User: My target is a bacterial DUF6948 domain-containing protein: MKNILVTTKHRGVFLAQADDDADISLKTLTGLKNGIMVINWRNGKGVQGIAVDGPENCKLSAMSDIPVLHDVTAVFSVTDAAAEKIWNHGK

My starting minibinder is: QSNMSPEKRQALERLAQRTVKAAKEKGLKDADEAALLFYLAFSRAAREFGFETEDYDDFISLSESLMRQ

Computed backbone of the complex, before any changes:
């Protein structure tokens, strides 16, 4: 799985895991796992800062798989350090 | 800013009611926990019923209100 941050035209920001062979250049992404919507972020570093350092001072939704996500405007790679905080924190 | 027809407004309200019911049945406690569910429900319905981006704000406002009931 590769860890990504996805933005959409409705000002949506999502953290998710995609298959390693997923085509993330598409404007519609499918089969995303362990998805979390970022509702707001007060991290002082913008959306990219979430992908690099994790969701510090961010409001997050409950986690759920995302079978399809439309209207994708950008995809960012999430660092391993950020991913530990997002999906593996506490264990 | 949404000047949608009465039919689209009714569909949006029914969507909010259905989605909030599903969120509560899943044990989601507030609009923040349910935010992903709300987004996906609206995104899917927008493709079917032709909702516009500005209709999302109305949908979220209504859904947040219904979550508090």
């Amino acid at each position: 799985m590769k860890n990504i941050l996805v933005t959409t035209k409705h000002r949506g920001v999502f953290l998710a895991q995609a298959d390693d062979d997923a085509d993330i250049s598409l404007k519609t992404l499918t089969g995303l796992k362990n998805g979390i919507m970022v509702i707001n972020w007060r991290n002082g570093k913008g959306v990219q800062g979430i992908a690099v350092d994790g969701p510090e001072n961010c409001k997050l939704s409950a986690m759920s798989d995302i079978p399809v996500l439309h209207d994708v405007t950008a995809v960012f790679s999430v660092t391993d350090a950020a991913a530990e905080k997002i999906w593996n924190h506490g264990k | 800013q949404s000047n949608m027809s009465p039919e689209k407004r009714q569909a949006l309200e029914r969507l909010a009611q259905r989605t909030v019911k599903a969120a509560k049945e899943k044990g989601l406690k507030d609009a923040d926990e349910a935010a992903l569910l709300f987004y996906l429900a609206f995104s899917r319905a927008a493709r079917e019923f032709g909702f516009e981006t500005e209709d999302y704000d109305d949908f979220i406002s209504l859904s947040e209100s219904l979550m508090r009931q």

Where do they meet?

Advisor: The binder's second helix lies across target Phe14, Met37, Ile39 and Ile66, a hydrophobic patch bordered by His10, Lys59 and His70. All structures and binding outcomes here are computed, not measured. Each variant alters the baseline, the best binder so far.

User: Binder Glu33 makes a backbone hydrogen bond with target Ala62, Leu36 sits on the patch, and Ser43 grazes target His70. Assess whether tyrosine in place of Glu33, asparagine in place of Leu36 and glutamate in place of Ser43 damage binding.

Advisor: They do; predicted binding suffers greatly, and no reliable pose emerges. Polar asparagine probably suits the patch poorly, though the other swaps may contribute.

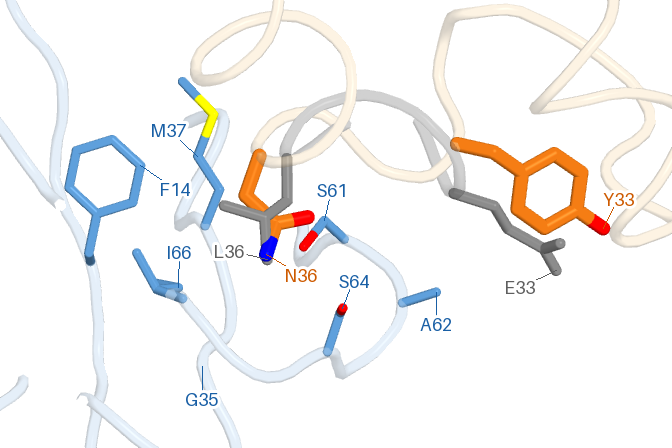
Leu36 to asparagine and Glu33 to tyrosine, overlaid on the baseline pose near target Phe14 and Ala62, with old side chains gray, new ones orange and target residues blue. The close-ups each come from a single predicted structure, whose polar contacts are dashed; only those that persist from model to model count as bonds in the text.

User: Asp32 forms a salt bridge with target Lys59, Ala35 touches target Ile39, and Arg47 rests against target His70. Comment on whether asparagine, proline and lysine in their respective places favour binding.

Advisor: They strongly disfavour predicted binding, leaving the placement uncertain. Asparagine lacks the bridging charge, and proline may distort the helix.

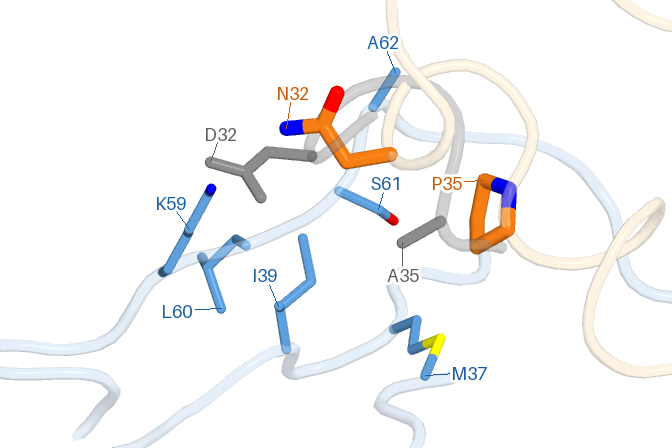
Asp32 to asparagine and Ala35 to proline, near target Ile39 and Lys59.

User: Tyr56 brushes target Met37. Do arginine in place of Tyr56, phenylalanine in place of Ser43 and lysine in place of Arg47 render the binder less effective?

Advisor: Yes, it is predicted to be less effective. Arg56 hydrogen-bonds to target His10's backbone, but Phe43 and Lys47 find no lasting partner, and binder Tyr39 loses packing against target Thr8 and His10. Those losses may outweigh the new bond.

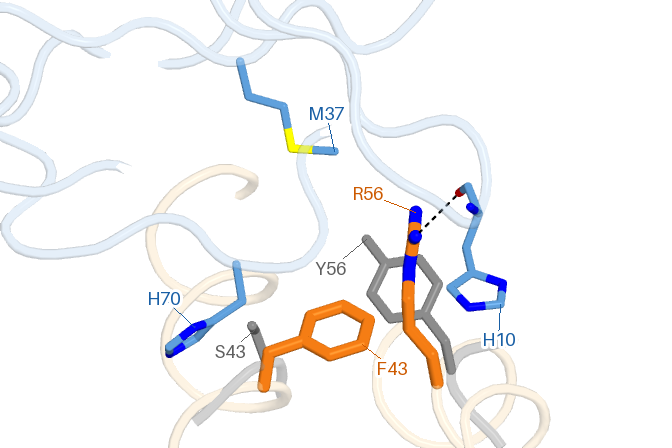
Tyr56 to arginine and Ser43 to phenylalanine, near target His10, Met37 and His70.

User: Where does a variant with glutamine in place of Lys8, Glu33 and Arg44 stand? Only Glu33 consistently touches the target.

Advisor: Ahead in predicted binding, so it becomes the baseline. Gln33 keeps the backbone bond, and Gln44 grazes target His70. These small changes don't reveal which swap helps.

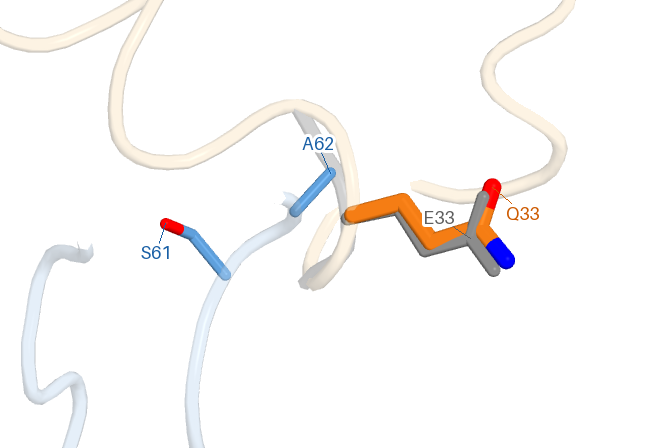
Glu33 to glutamine, beside target Ser61 and Ala62.

User: Thr53 hydrogen-bonds to target His10. If my goal is tighter predicted binding, is a variant worth synthesizing with glutamine in place of Thr53, tryptophan in place of the salt-bridging Asp32 and threonine in place of Gln44?

Advisor: No, it is predicted to bind far worse, with no dependable pose. Disrupting the polar contacts at both edges of the patch could explain that.

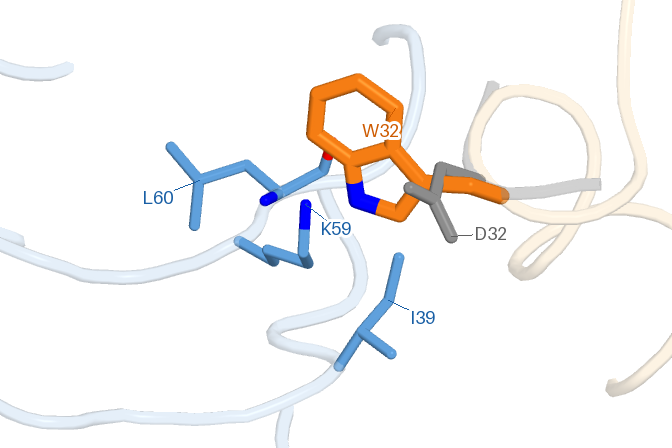
Asp32 to tryptophan, near target Ile39 and Lys59.

User: Leu36 touches target Phe14, Gly35, Met37, Ser64 and Ile66, the last shared with binder Leu40. Assess whether tyrosine in place of Leu36 and histidine in place of Leu40 damage binding.

Advisor: They do; modelled binding falls sharply. Tyr36 retains only target Ser64, and His40 just reaches target Val68. The more polar rings seem to fit the patch poorly, although Thr53 gains contact with target Arg11.

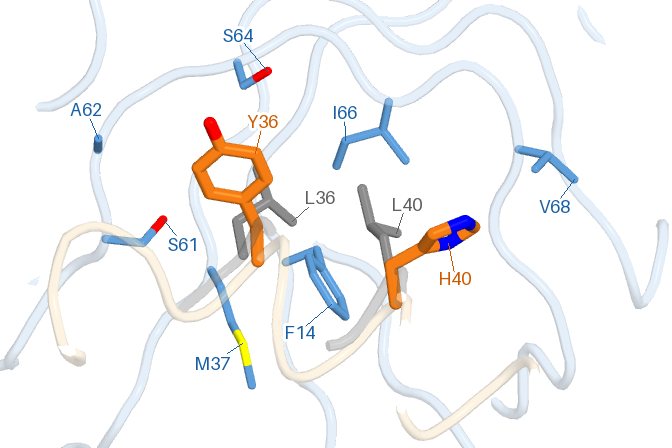
Leu36 to tyrosine and Leu40 to histidine, near target Ser64, Ile66 and Val68.

User: Do asparagine in place of Gln1, glutamate in place of Ala11 and arginine in place of Gln44 favour or disfavour binding? Only Gln44 grazes the target.

Advisor: Neither, in the predictions, so the baseline stays. Arg44 loses that light touch, suggesting it matters little.

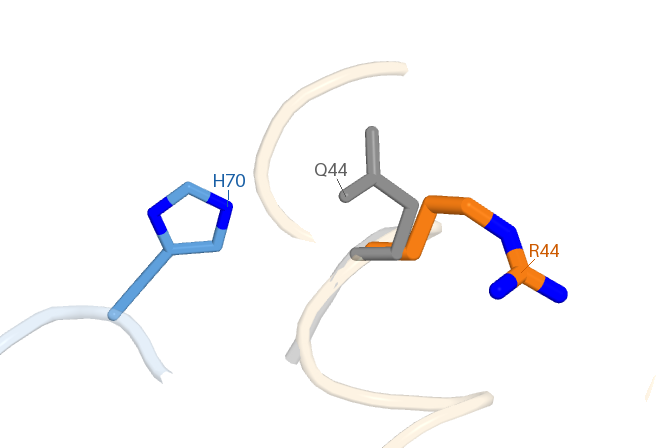
Gln44 to arginine, near target His70.

User: Do glutamate in place of the backbone-bonded Gln33 and lysine in place of Leu36, on the patch, render the binder less effective?

Advisor: Yes, far less by prediction, and it finds no convincing pose. The starting design accommodates Glu33, so burying lysine's charge is the likelier problem.

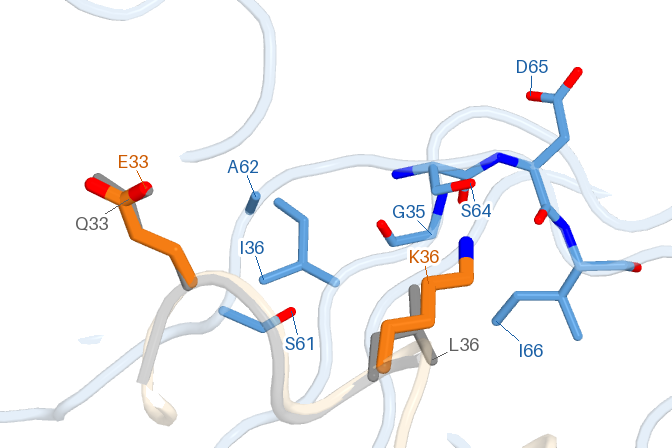
Leu36 to lysine and Gln33 to glutamate, overlaid on the baseline pose near target Ala62 and Ile66.

User: Asp57 forms a salt bridge with target Arg11. Where does a variant stand with histidine in place of Asp57 and, on the patch, isoleucine in place of Leu36 and phenylalanine in place of Leu40?

Advisor: Far behind in predicted binding, without a trustworthy pose. The patch may need leucine's shape as well as its hydrophobicity, but removing the acid could also matter.

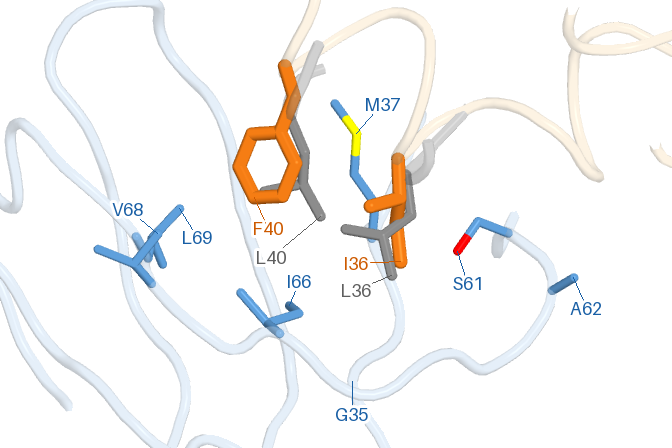
Leu36 to isoleucine and Leu40 to phenylalanine, near target Met37 and Ile66.

User: Tyr39 hydrogen-bonds to target Thr8 and nestles against target His10, Gly12, Phe14 and Met37. Is leucine in place of Tyr39, with isoleucine in place of Arg47, worth synthesizing?

Advisor: No, expected binding is far worse and the pose is unresolved. Leucine lacks tyrosine's ring and hydroxyl, a plausible cost alongside losing Arg47.

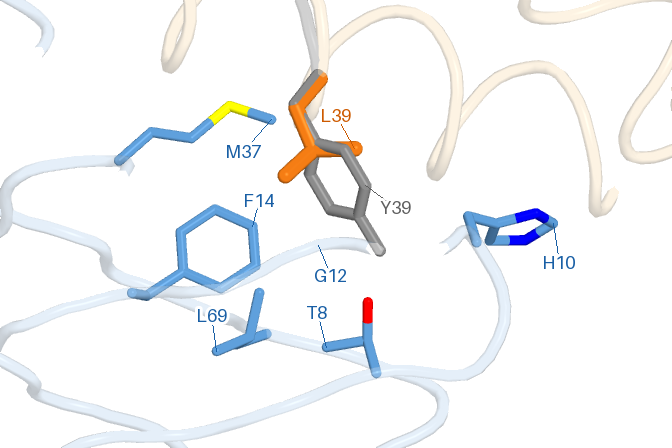
Tyr39 to leucine, overlaid on the baseline pose near target Thr8, His10 and Phe14.

User: Assess whether methionine in place of Gln33 and serine in place of Ala35, which meet target Ala62 and Ile39 respectively, damage binding.

Advisor: They do; predicted binding suffers badly. Both contacts persist, so they don't explain the drop. Serine's hydroxyl may be unwelcome against hydrophobic Ile39.

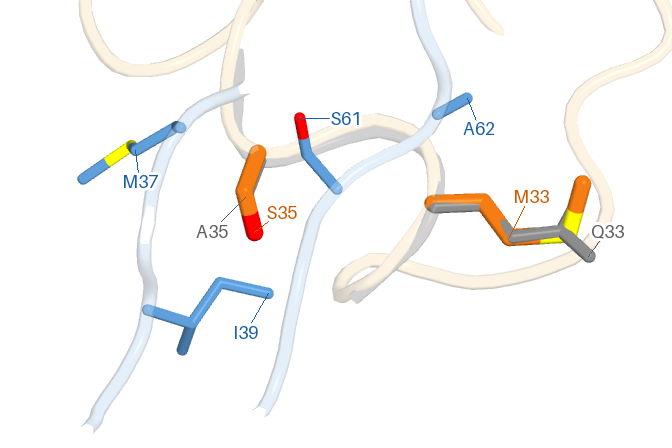
Ala35 to serine and Gln33 to methionine, near target Ile39 and Ala62.

User: Comment on whether serine in place of Gln1 and arginine in place of Gln10 favour binding. Neither glutamine has a steady target partner.

Advisor: They favour predicted binding, and both join the baseline. Neither new residue engages the target, but binder Phe42 now meets target His10, and Thr53 meets target Arg11. The effect may be indirect.

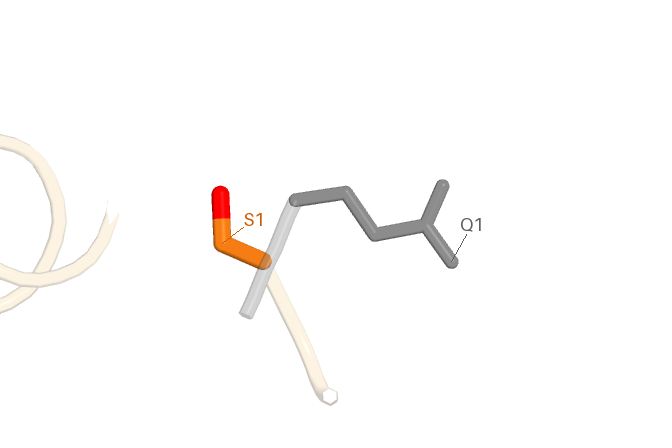
Gln1 to serine, with no target residue close enough to draw.

User: Do glutamate in place of Ala31 and histidine in place of Phe49, both off the interface, render the binder less effective?

Advisor: Yes, computed binding weakens. Both stay off the interface, while the newly gained Phe42 and Thr53 contacts disappear. Perhaps the binder's own packing shifts.

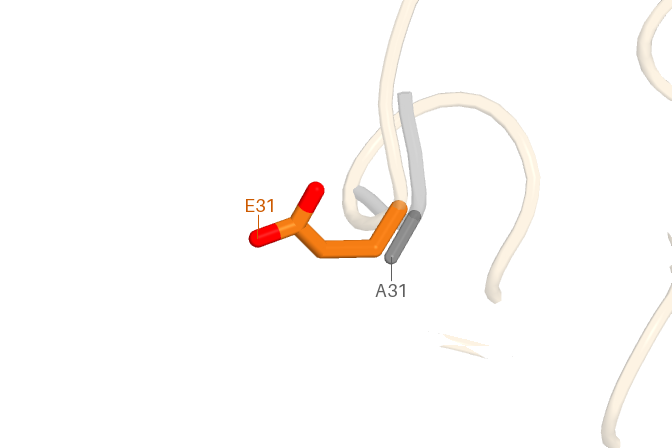
Ala31 to glutamate, with no target residue close enough to draw.

User: Where does glycine in place of Ala45, with valine in place of Arg47, stand? Only Arg47 touches the target, at His70.

Advisor: Far behind the baseline, as modelled. Neither new residue holds the target, and target Arg11 loses its contacts with Thr53 and Asp57. Glycine may loosen the helix, and valine lacks arginine's reach.

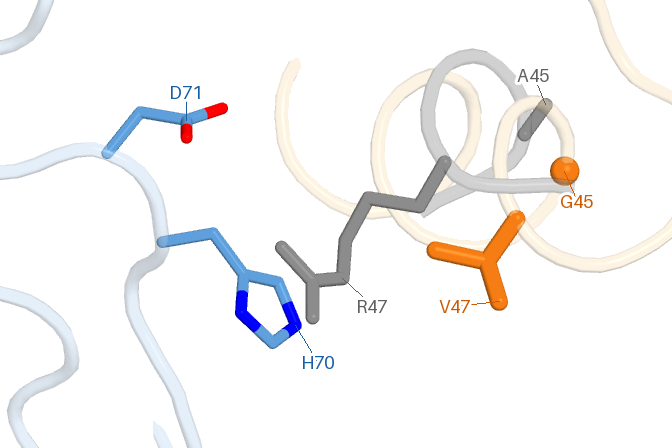
Arg47 to valine and Ala45 to glycine, with target His70 and Asp71.

User: Is a variant worth synthesizing with arginine in place of Gln17 and valine in place of both Arg47 and Ile60? Again, only Arg47 contacts the target.

Advisor: No, predicted binding is much weaker. No new residue engages the target, and packing of Phe42 on target His10 and Thr53 on target Arg11 disappears. Shortening residue 47 may unsettle this edge.

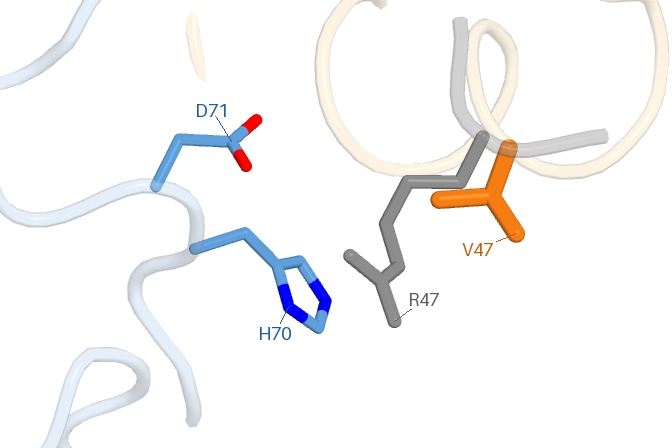
Arg47 to valine, near target His70 and Asp71.

User: Assess whether glutamate in place of Arg14, which lacks a target partner, and valine in place of Arg47 damage binding.

Advisor: They do; computed binding drops steeply. Val47 only brushes target His70, and the other contacts survive, pointing toward the lost arginine at 47, though the charge reversal could contribute.

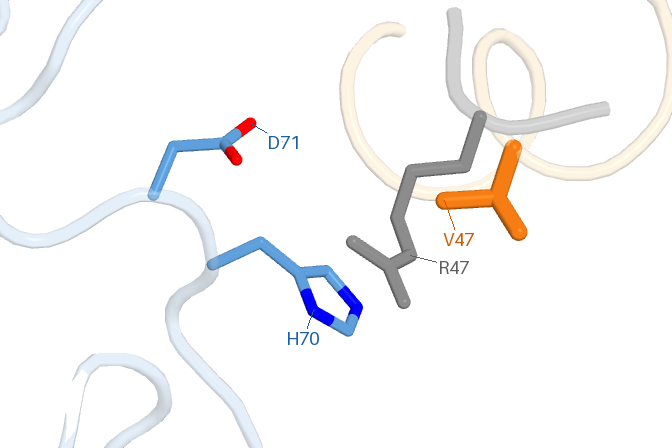
Valine replacing Arg47, beside target His70 and Asp71.

User: Do methionine in place of Leu12 and arginine in place of Gln17, both off the interface, favour binding when combined with valine in place of Arg47?

Advisor: They strongly disfavour predicted binding. Val47 misses target His70 and Thr53 loses target Arg11, although Leu36 gains target Gly35. Valine is the common suspect in these similar losses, but it is never tested alone.

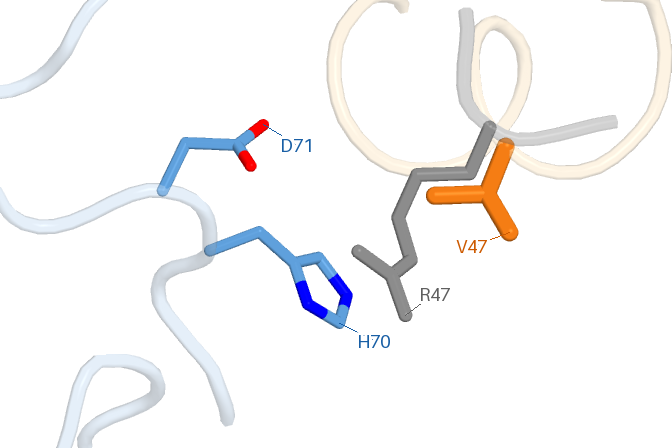
The Arg47 to valine swap, with target His70 and Asp71.

User: Which design is best overall?

Advisor: The one carrying Ser1, Gln8, Arg10, Gln33 and Gln44: SSNMSPEQRRALERLAQRTVKAAKEKGLKDADQAALLFYLAFSQAAREFGFETEDYDDFISLSESLMRQ

It is predicted to bind far better than the start, with a confidently modelled interface in which Gln44 hydrogen-bonds to target His70.

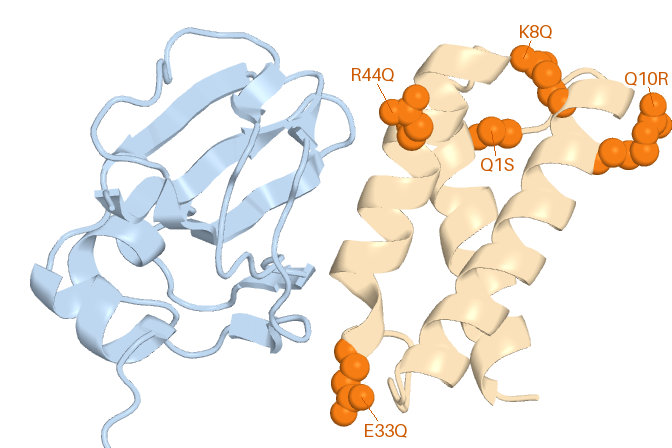
The final complex, with the target pale blue, the binder pale orange and side chains that differ from the start as orange spheres.

User: What does this target want from a binder?

Advisor: The predictions favour a helix presenting Leu36 and Leu40 to the hydrophobic patch, small nonpolar Ala35 to target Ile39, and Tyr39's ring and hydroxyl to target Phe14 and Thr8. Around that core, they favour acidic Asp32 and Asp57 opposite target Lys59 and Arg11, Phe42 and Thr53 against target His10, and long Arg47 against target His70. Residue 33 bonds through its backbone.

Because the swaps come in groups, individual blame is an inference. Still, the predictions argue against polar, charged or reshaped side chains on the patch, proline or glycine within the binding helix, removing the paired acids, and replacing Arg47.